Editing a minibinder against a glyoxalase-like domain-containing protein

The target was a glyoxalase-like domain-containing protein.

Target sequence: MVRGSRLDQVCVDVPASAFDGEVAFWSTLLDGWESRPGSRAEFHVVEPPPGLPVRLLLQRLDEERPASAHLDLACADVPATRARHEEFGAAFVAAFPGWTAMRDPAGGTYCLTTRAPATGGRRG

Starting binder sequence: MRESIDEAERIGERVFAAHADPNDARLQFSAEIDALRERYPDLDDDAVNAIMAKQARRNYGLPGFDPD

The predicted pose of the binder on its target:
């Protein structure tokens, strides 16, 4: 068992034509969450109230294709987590600074990330 | 100035289009950016990362990541 990985965020990947509307939708409906711009113009974050470990990230796509969502897993040890996931049928796609793209056994994309600071996201 | 970012952009467009494997593209892009930094030591890391994320989305449909 690989310790220190946790579900960190759900990322909704949204075509540019729908992005502002999707931001408004989730910002309105997630009552008590804090909506803010992300670190780059293609991102918008909806932060949970304190104590909830999972946030919503919206990402504006460059292309007009159907909206989808993927999971980001925050990991203390990305190489070890990747290796463990590969033992269970995941496939490595690519490693970027700060995130590693994986394919689950059904072919869905998810990411292993290093976002969580030491004080973030604790398992019970 | 803008010359270094324009050159990094051209590298990204060429490298990511030339590789079917996204990780091969990423590795070659990083190597060519390292060489570019010898001529442009002030090349902005945030700009390079934004180019990489754009090319990953465009060529492979791969999502990016916001650390903050």

All structures and binding outcomes here were computed rather than measured.

The first candidate changed aspartate 21 to serine, arginine 57 to phenylalanine and arginine 58 to lysine. Following these edits, the target was predicted to be bound worse than by the starting design, which remained the incumbent. Binder Arg57 had formed salt bridges with target Glu42 and Asp62, which phenylalanine cannot make, but no reliable pose emerged to show whether that was the cause.

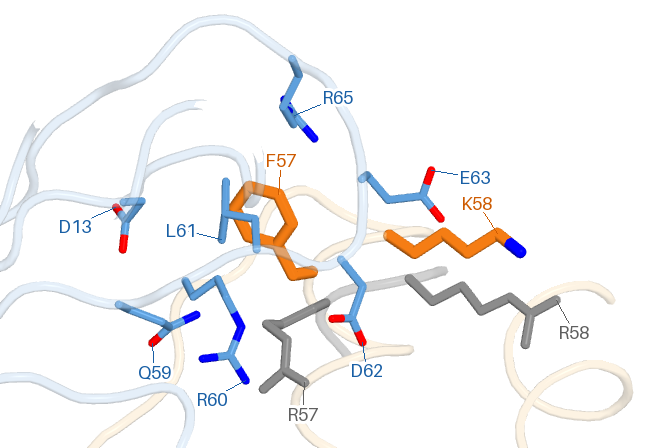
Arginine 57 to phenylalanine and arginine 58 to lysine near target Asp62 and Glu63, with old side chains gray, new ones orange and target residues blue. In every panel, a dashed line is a polar contact in that particular model; the text counts only contacts that most of the models share.

Changing asparagine 49 to leucine and lysine 54 to tyrosine left a far weaker predicted binder. The original residues, both on helix 3, had only grazed target Pro97 and Asp62, respectively. The candidate could not be placed with confidence, and such light contacts did not explain the loss.

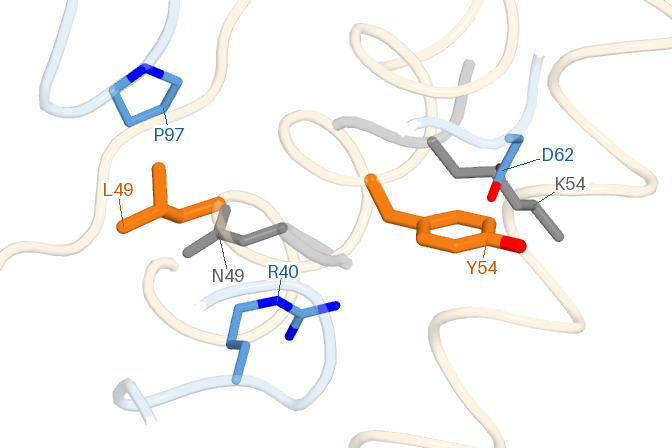
Asparagine 49 to leucine and lysine 54 to tyrosine, with target Arg40, Asp62 and Pro97.

Arginine 57 to valine, arginine 58 to phenylalanine and glycine 64 to asparagine rendered the binder less potent in the prediction. Its pose was uncertain. The edits removed the charge behind binder Arg57's salt bridges and added a side chain at Gly64, whose backbone had hydrogen-bonded to target Gln59.

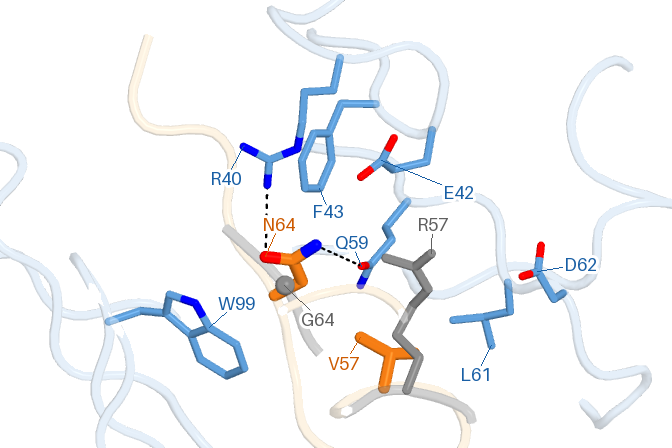
Glycine 64 to asparagine and arginine 57 to valine, with target Glu42, Gln59 and Asp62.

Carrying arginine 58 to histidine and proline 63 to serine, the binder was improved in predicted binding and became the incumbent. His58 hydrogen-bonded to target Glu63, which arginine had only brushed. Ser63 traded proline's contacts with target His70, Trp99 and Thr109 for a hydrogen bond to target Asp13, while binder Leu62 gained packing against Trp99. Either new bond could have helped.

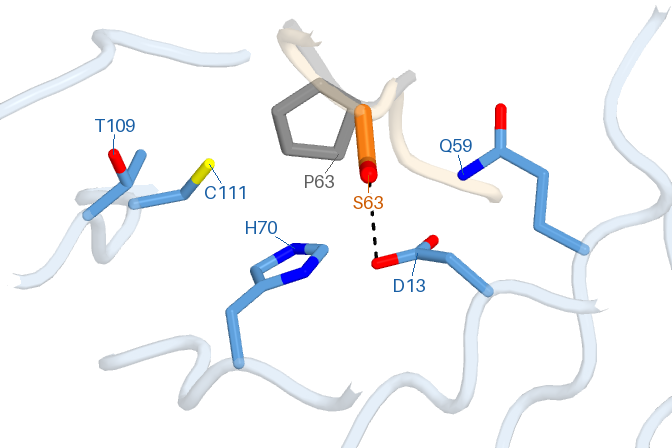
Proline 63 to serine, with target Asp13, His70 and Thr109.

After the edits arginine 26 to asparagine, phenylalanine 65 to aspartate and aspartate 66 to alanine, the target was expected to be bound far worse than by the incumbent. Binder Arg26 had held target Ala95 and Phe96, Phe65 had lain against target Trp99 and its neighbors, and Asp66 had hydrogen-bonded to target Ser39. With all three replaced and no dependable pose, the loss could not be apportioned.

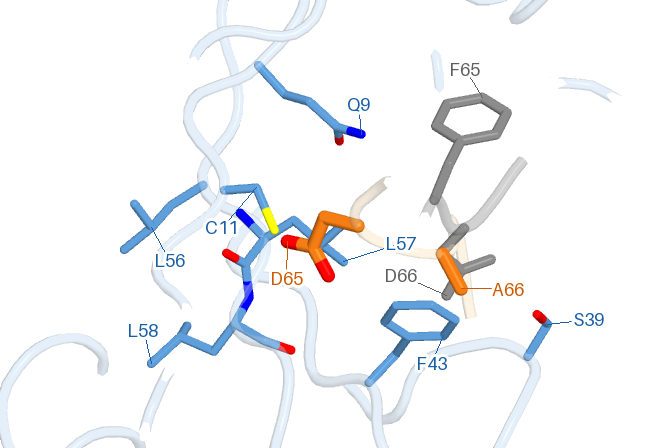
Aspartate 66 to alanine and phenylalanine 65 to aspartate, laid onto the earlier design's pose beside target Ser39, Phe43 and Leu57.

Swapping alanine 50 to tyrosine and phenylalanine 65 to arginine gave a weaker predicted binder. Tyr50 kept alanine's contact with target Arg40 and added a hydrogen bond. Binder Arg65, however, only skimmed the surface, whereas phenylalanine had nestled against target Gly98, Trp99, Thr113 and Arg115. Binder Asp66 and Asp68 also lost backbone hydrogen bonds to target Arg55, so a looser tail probably outweighed any gain on the helix.

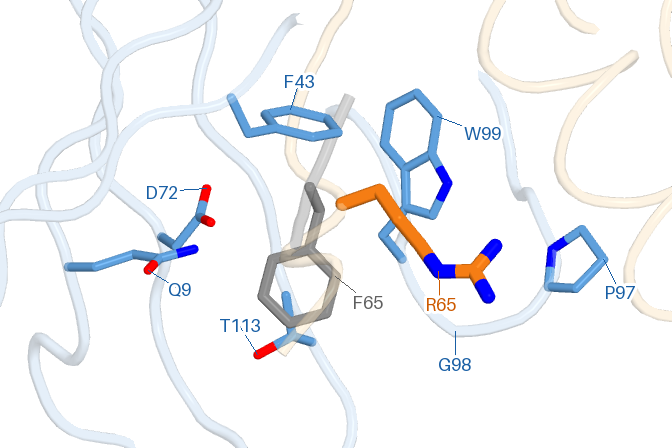
Phenylalanine 65 to arginine, with target Phe43, Trp99 and Thr113.

Glycine 61 to tyrosine and aspartate 68 to alanine made computed binding far less potent. Binder Gly61 had made little contact, while Asp68 had formed backbone hydrogen bonds with target Arg36 and Arg55. Replacing glycine may have restricted the loop leaving helix 3, though the complex was too uncertain to tell.

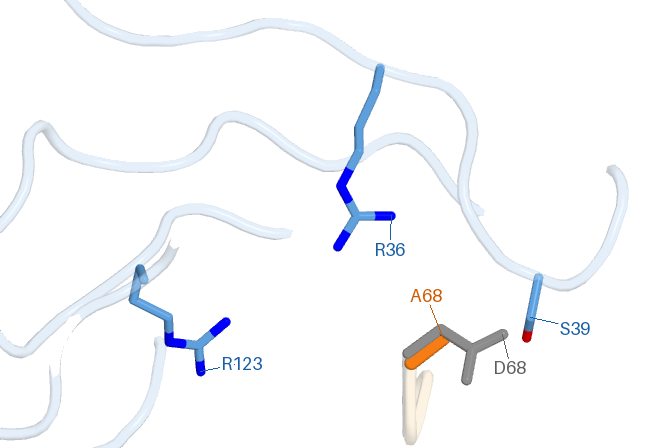
Aspartate 68 to alanine, with target Arg36, Ser39 and Arg123.

With alanine 56 to methionine, histidine 58 to arginine and glycine 64 to methionine, the binder was severely impaired in predicted binding. No convincing pose was found. Binder Ala56 had sat against target Phe96 and Trp99, where methionine may not have fitted. The candidate also gave up the histidine that bonded to target Glu63 and the flexibility of binder Gly64.

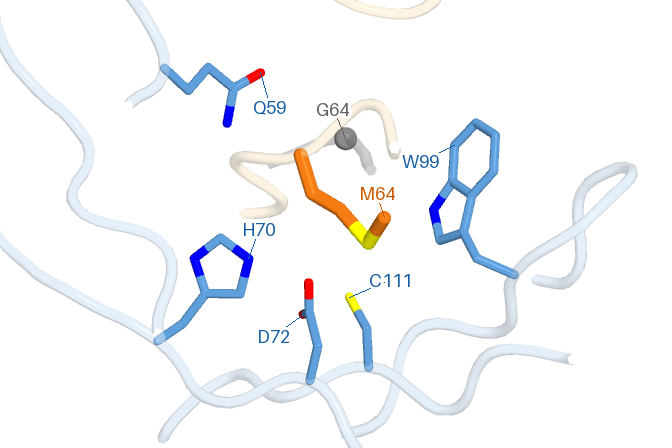
Glycine 64 to methionine, with target Gln59, His70 and Trp99.

Following histidine 58 to asparagine, glycine 64 to tyrosine and aspartate 68 to glutamate, modelled binding was far worse than the incumbent's. Binder His58 and Gly64, hydrogen-bond partners of target Glu63 and Gln59, were again replaced together. A bulky ring at position 64 could have crowded the loop, but there was no trustworthy structure to confirm it.

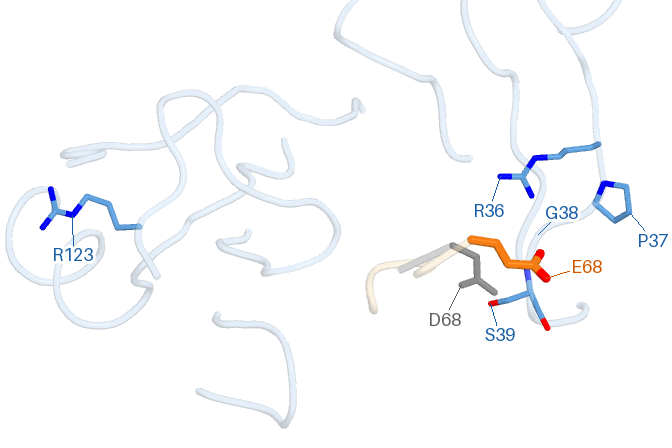
Aspartate 68 to glutamate, with target Arg36, Gly38 and Ser39.

Changing serine 63 to isoleucine and aspartate 66 to lysine left a predicted binder about as good as the incumbent, and neither edit was kept. Ile63 replaced serine's hydrogen bond with packing against target Asp13, Leu61 and His70, plus a backbone hydrogen bond to His70. Lys66 lost aspartate's hold on target Ser39 and Arg55 and scarcely reached target Phe43 and Gln59. Gains and losses appeared to cancel.

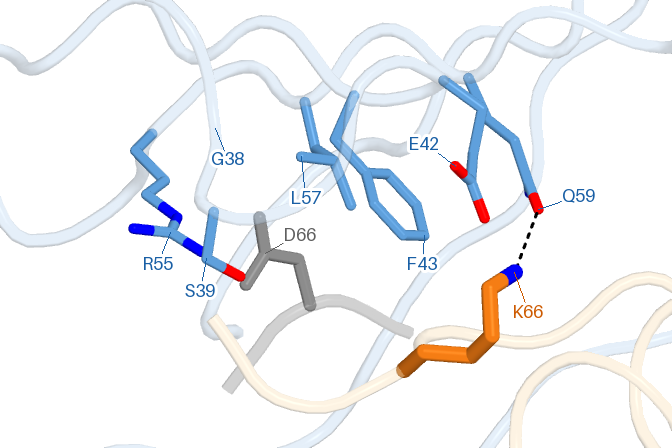
Aspartate 66 to lysine, with target Ser39, Phe43 and Gln59.

Aspartate 21 to serine, leucine 62 to methionine and aspartate 66 to isoleucine left the binder with far less predicted potency. Binder Asp21 had only grazed the target, but Leu62 had fitted against target Val93, Trp99 and Ala101, and Asp66 had bonded to target Ser39. Disturbing either anchor could have mattered, though the new pose was unresolved.

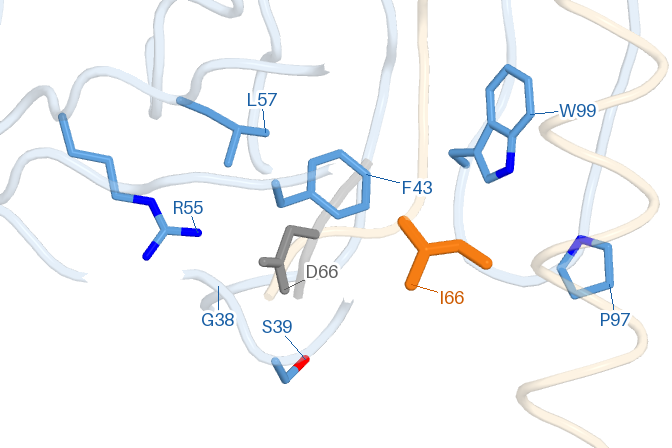
Aspartate 66 to isoleucine, with target Ser39, Phe43 and Arg55.

Carrying serine 63 to isoleucine, phenylalanine 65 to arginine and aspartate 66 to lysine, the binder was greatly improved in predicted binding and became the incumbent. The pose shifted. Lys66 now formed a salt bridge with target Asp72, hydrogen-bonded to target His70 and lay along target Trp99, Cys111 and Thr113. Binder Arg65 paired with target Glu42 despite the like charge of target Arg40 nearby, and Ile63 rested on target Asp13 and Leu61.

Only the arginine distinguished this candidate from the earlier one with Ile63 and Lys66, yet it had accompanied a predicted loss when paired with binder Tyr50. The edits therefore seemed to depend on one another. Removing binder Phe65 may have freed the surface around target Trp99 for lysine, whose long hydrocarbon stem can pack there while its charged tip reaches an acid.

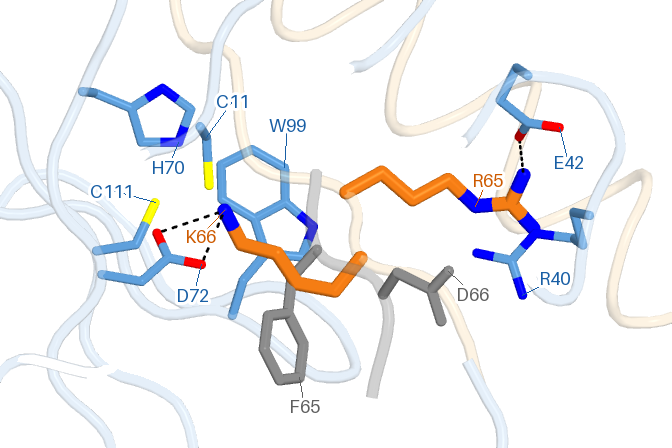
Aspartate 66 to lysine and phenylalanine 65 to arginine, with target Glu42, His70, Asp72 and Trp99.

Following asparagine 23 to aspartate and leucine 62 to serine, the target was predicted to be bound far worse. Binder Asn23 had bonded to the backbone of target Val93 and Ala95, and Leu62 had covered target Val93, Phe96 and Trp99. Small, polar serine probably suited that hydrophobic patch poorly, but no firm pose separated the two effects.

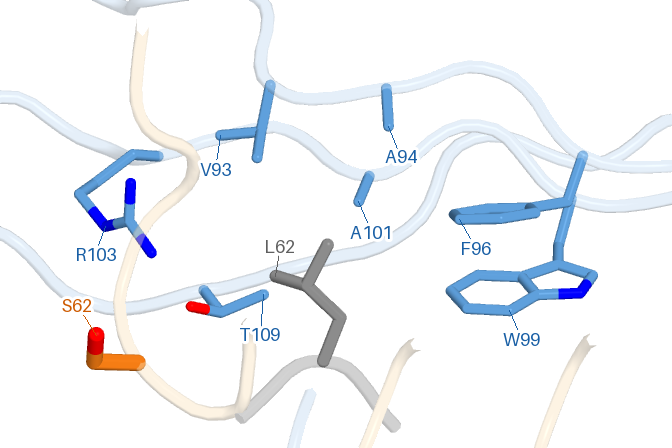
Leucine 62 to serine, laid onto the earlier design's pose beside target Val93, Phe96 and Trp99.

Swapping lysine 54 to arginine and lysine 66 to aspartate gave a far weaker predicted binder. Its placement was unreliable. Binder Lys54 had lacked any lasting contact, so the likelier cause was position 66, where an acid replaced the positive partner of target Asp72.

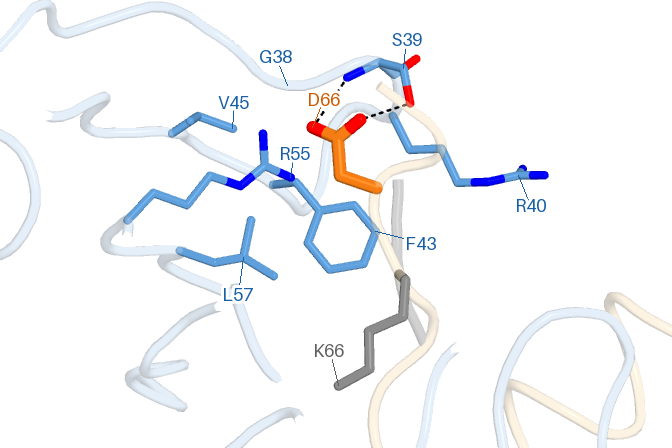
Lysine 66 to aspartate, with target Ser39, Arg40 and Phe43.

Glycine 64 to leucine, arginine 65 to methionine and lysine 66 to tryptophan rendered the binder far less potent in the model. No credible pose emerged. The edits removed the charges paired with target Glu42 and Asp72, and hydrophobic bulk apparently could not compensate.

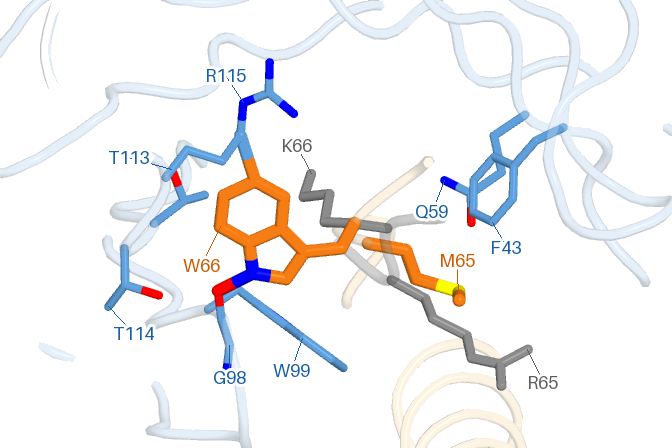
Lysine 66 to tryptophan and arginine 65 to methionine, with target Phe43, Trp99 and Thr113.

With asparagine 23 to glutamate and arginine 57 to methionine, the binder was improved in predicted binding and became the incumbent. Glu23 kept the contacts with target Phe92, Ala94 and Ala95 but lost the bond to target Val93, against which binder Pro22 now packed. Met57 lay against target Leu61 and Glu63 as arginine had, without the salt bridge. These contacts did not clearly explain the gain.

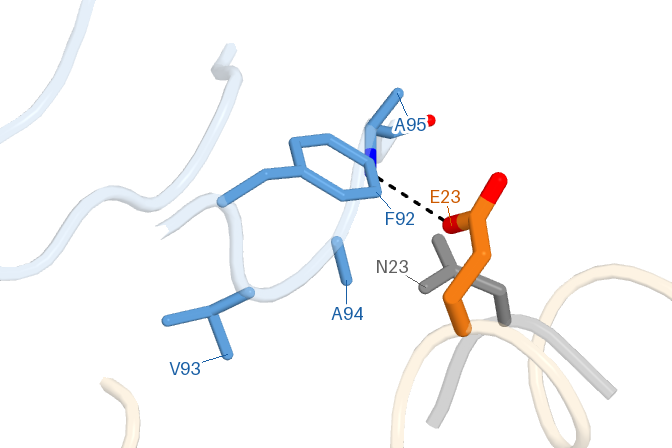
Asparagine 23 to glutamate, with target Phe92, Val93, Ala94 and Ala95.

This candidate was the best overall, predicted to bind far better than the starting design through a confidently modelled interface. It carried Glu23, Met57, His58, Ile63, Arg65 and Lys66.

Final binder sequence: MRESIDEAERIGERVFAAHADPEDARLQFSAEIDALRERYPDLDDDAVNAIMAKQAMHNYGLIGRKPD

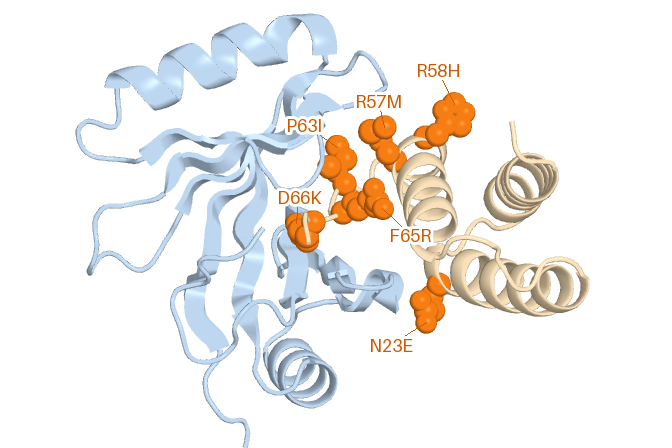
The final complex, with the target pale blue, the binder pale orange and side chains that differ from the start as orange spheres.

The predictions favored hydrophobic cover for target Val93, Phe96, Pro97 and Trp99, supplied by binder Phe16, Pro22, Met52, Ala56 and Leu62, with polar residues at 23 and 26 bonding to the backbone of target Ala95. They also favored a hydrogen-bond partner for target Glu63 at position 58 and nonpolar side chains at 57 and 63 beside target Leu61. The largest predicted gain came with long, positive side chains at 65 and 66 together, alongside Ile63, reaching target Glu42 and Asp72. Although edits were never tried singly, the predictions argued against replacing binder Gly61, Leu62 or Gly64, and against acidic or bulky hydrophobic replacements for the positive pair.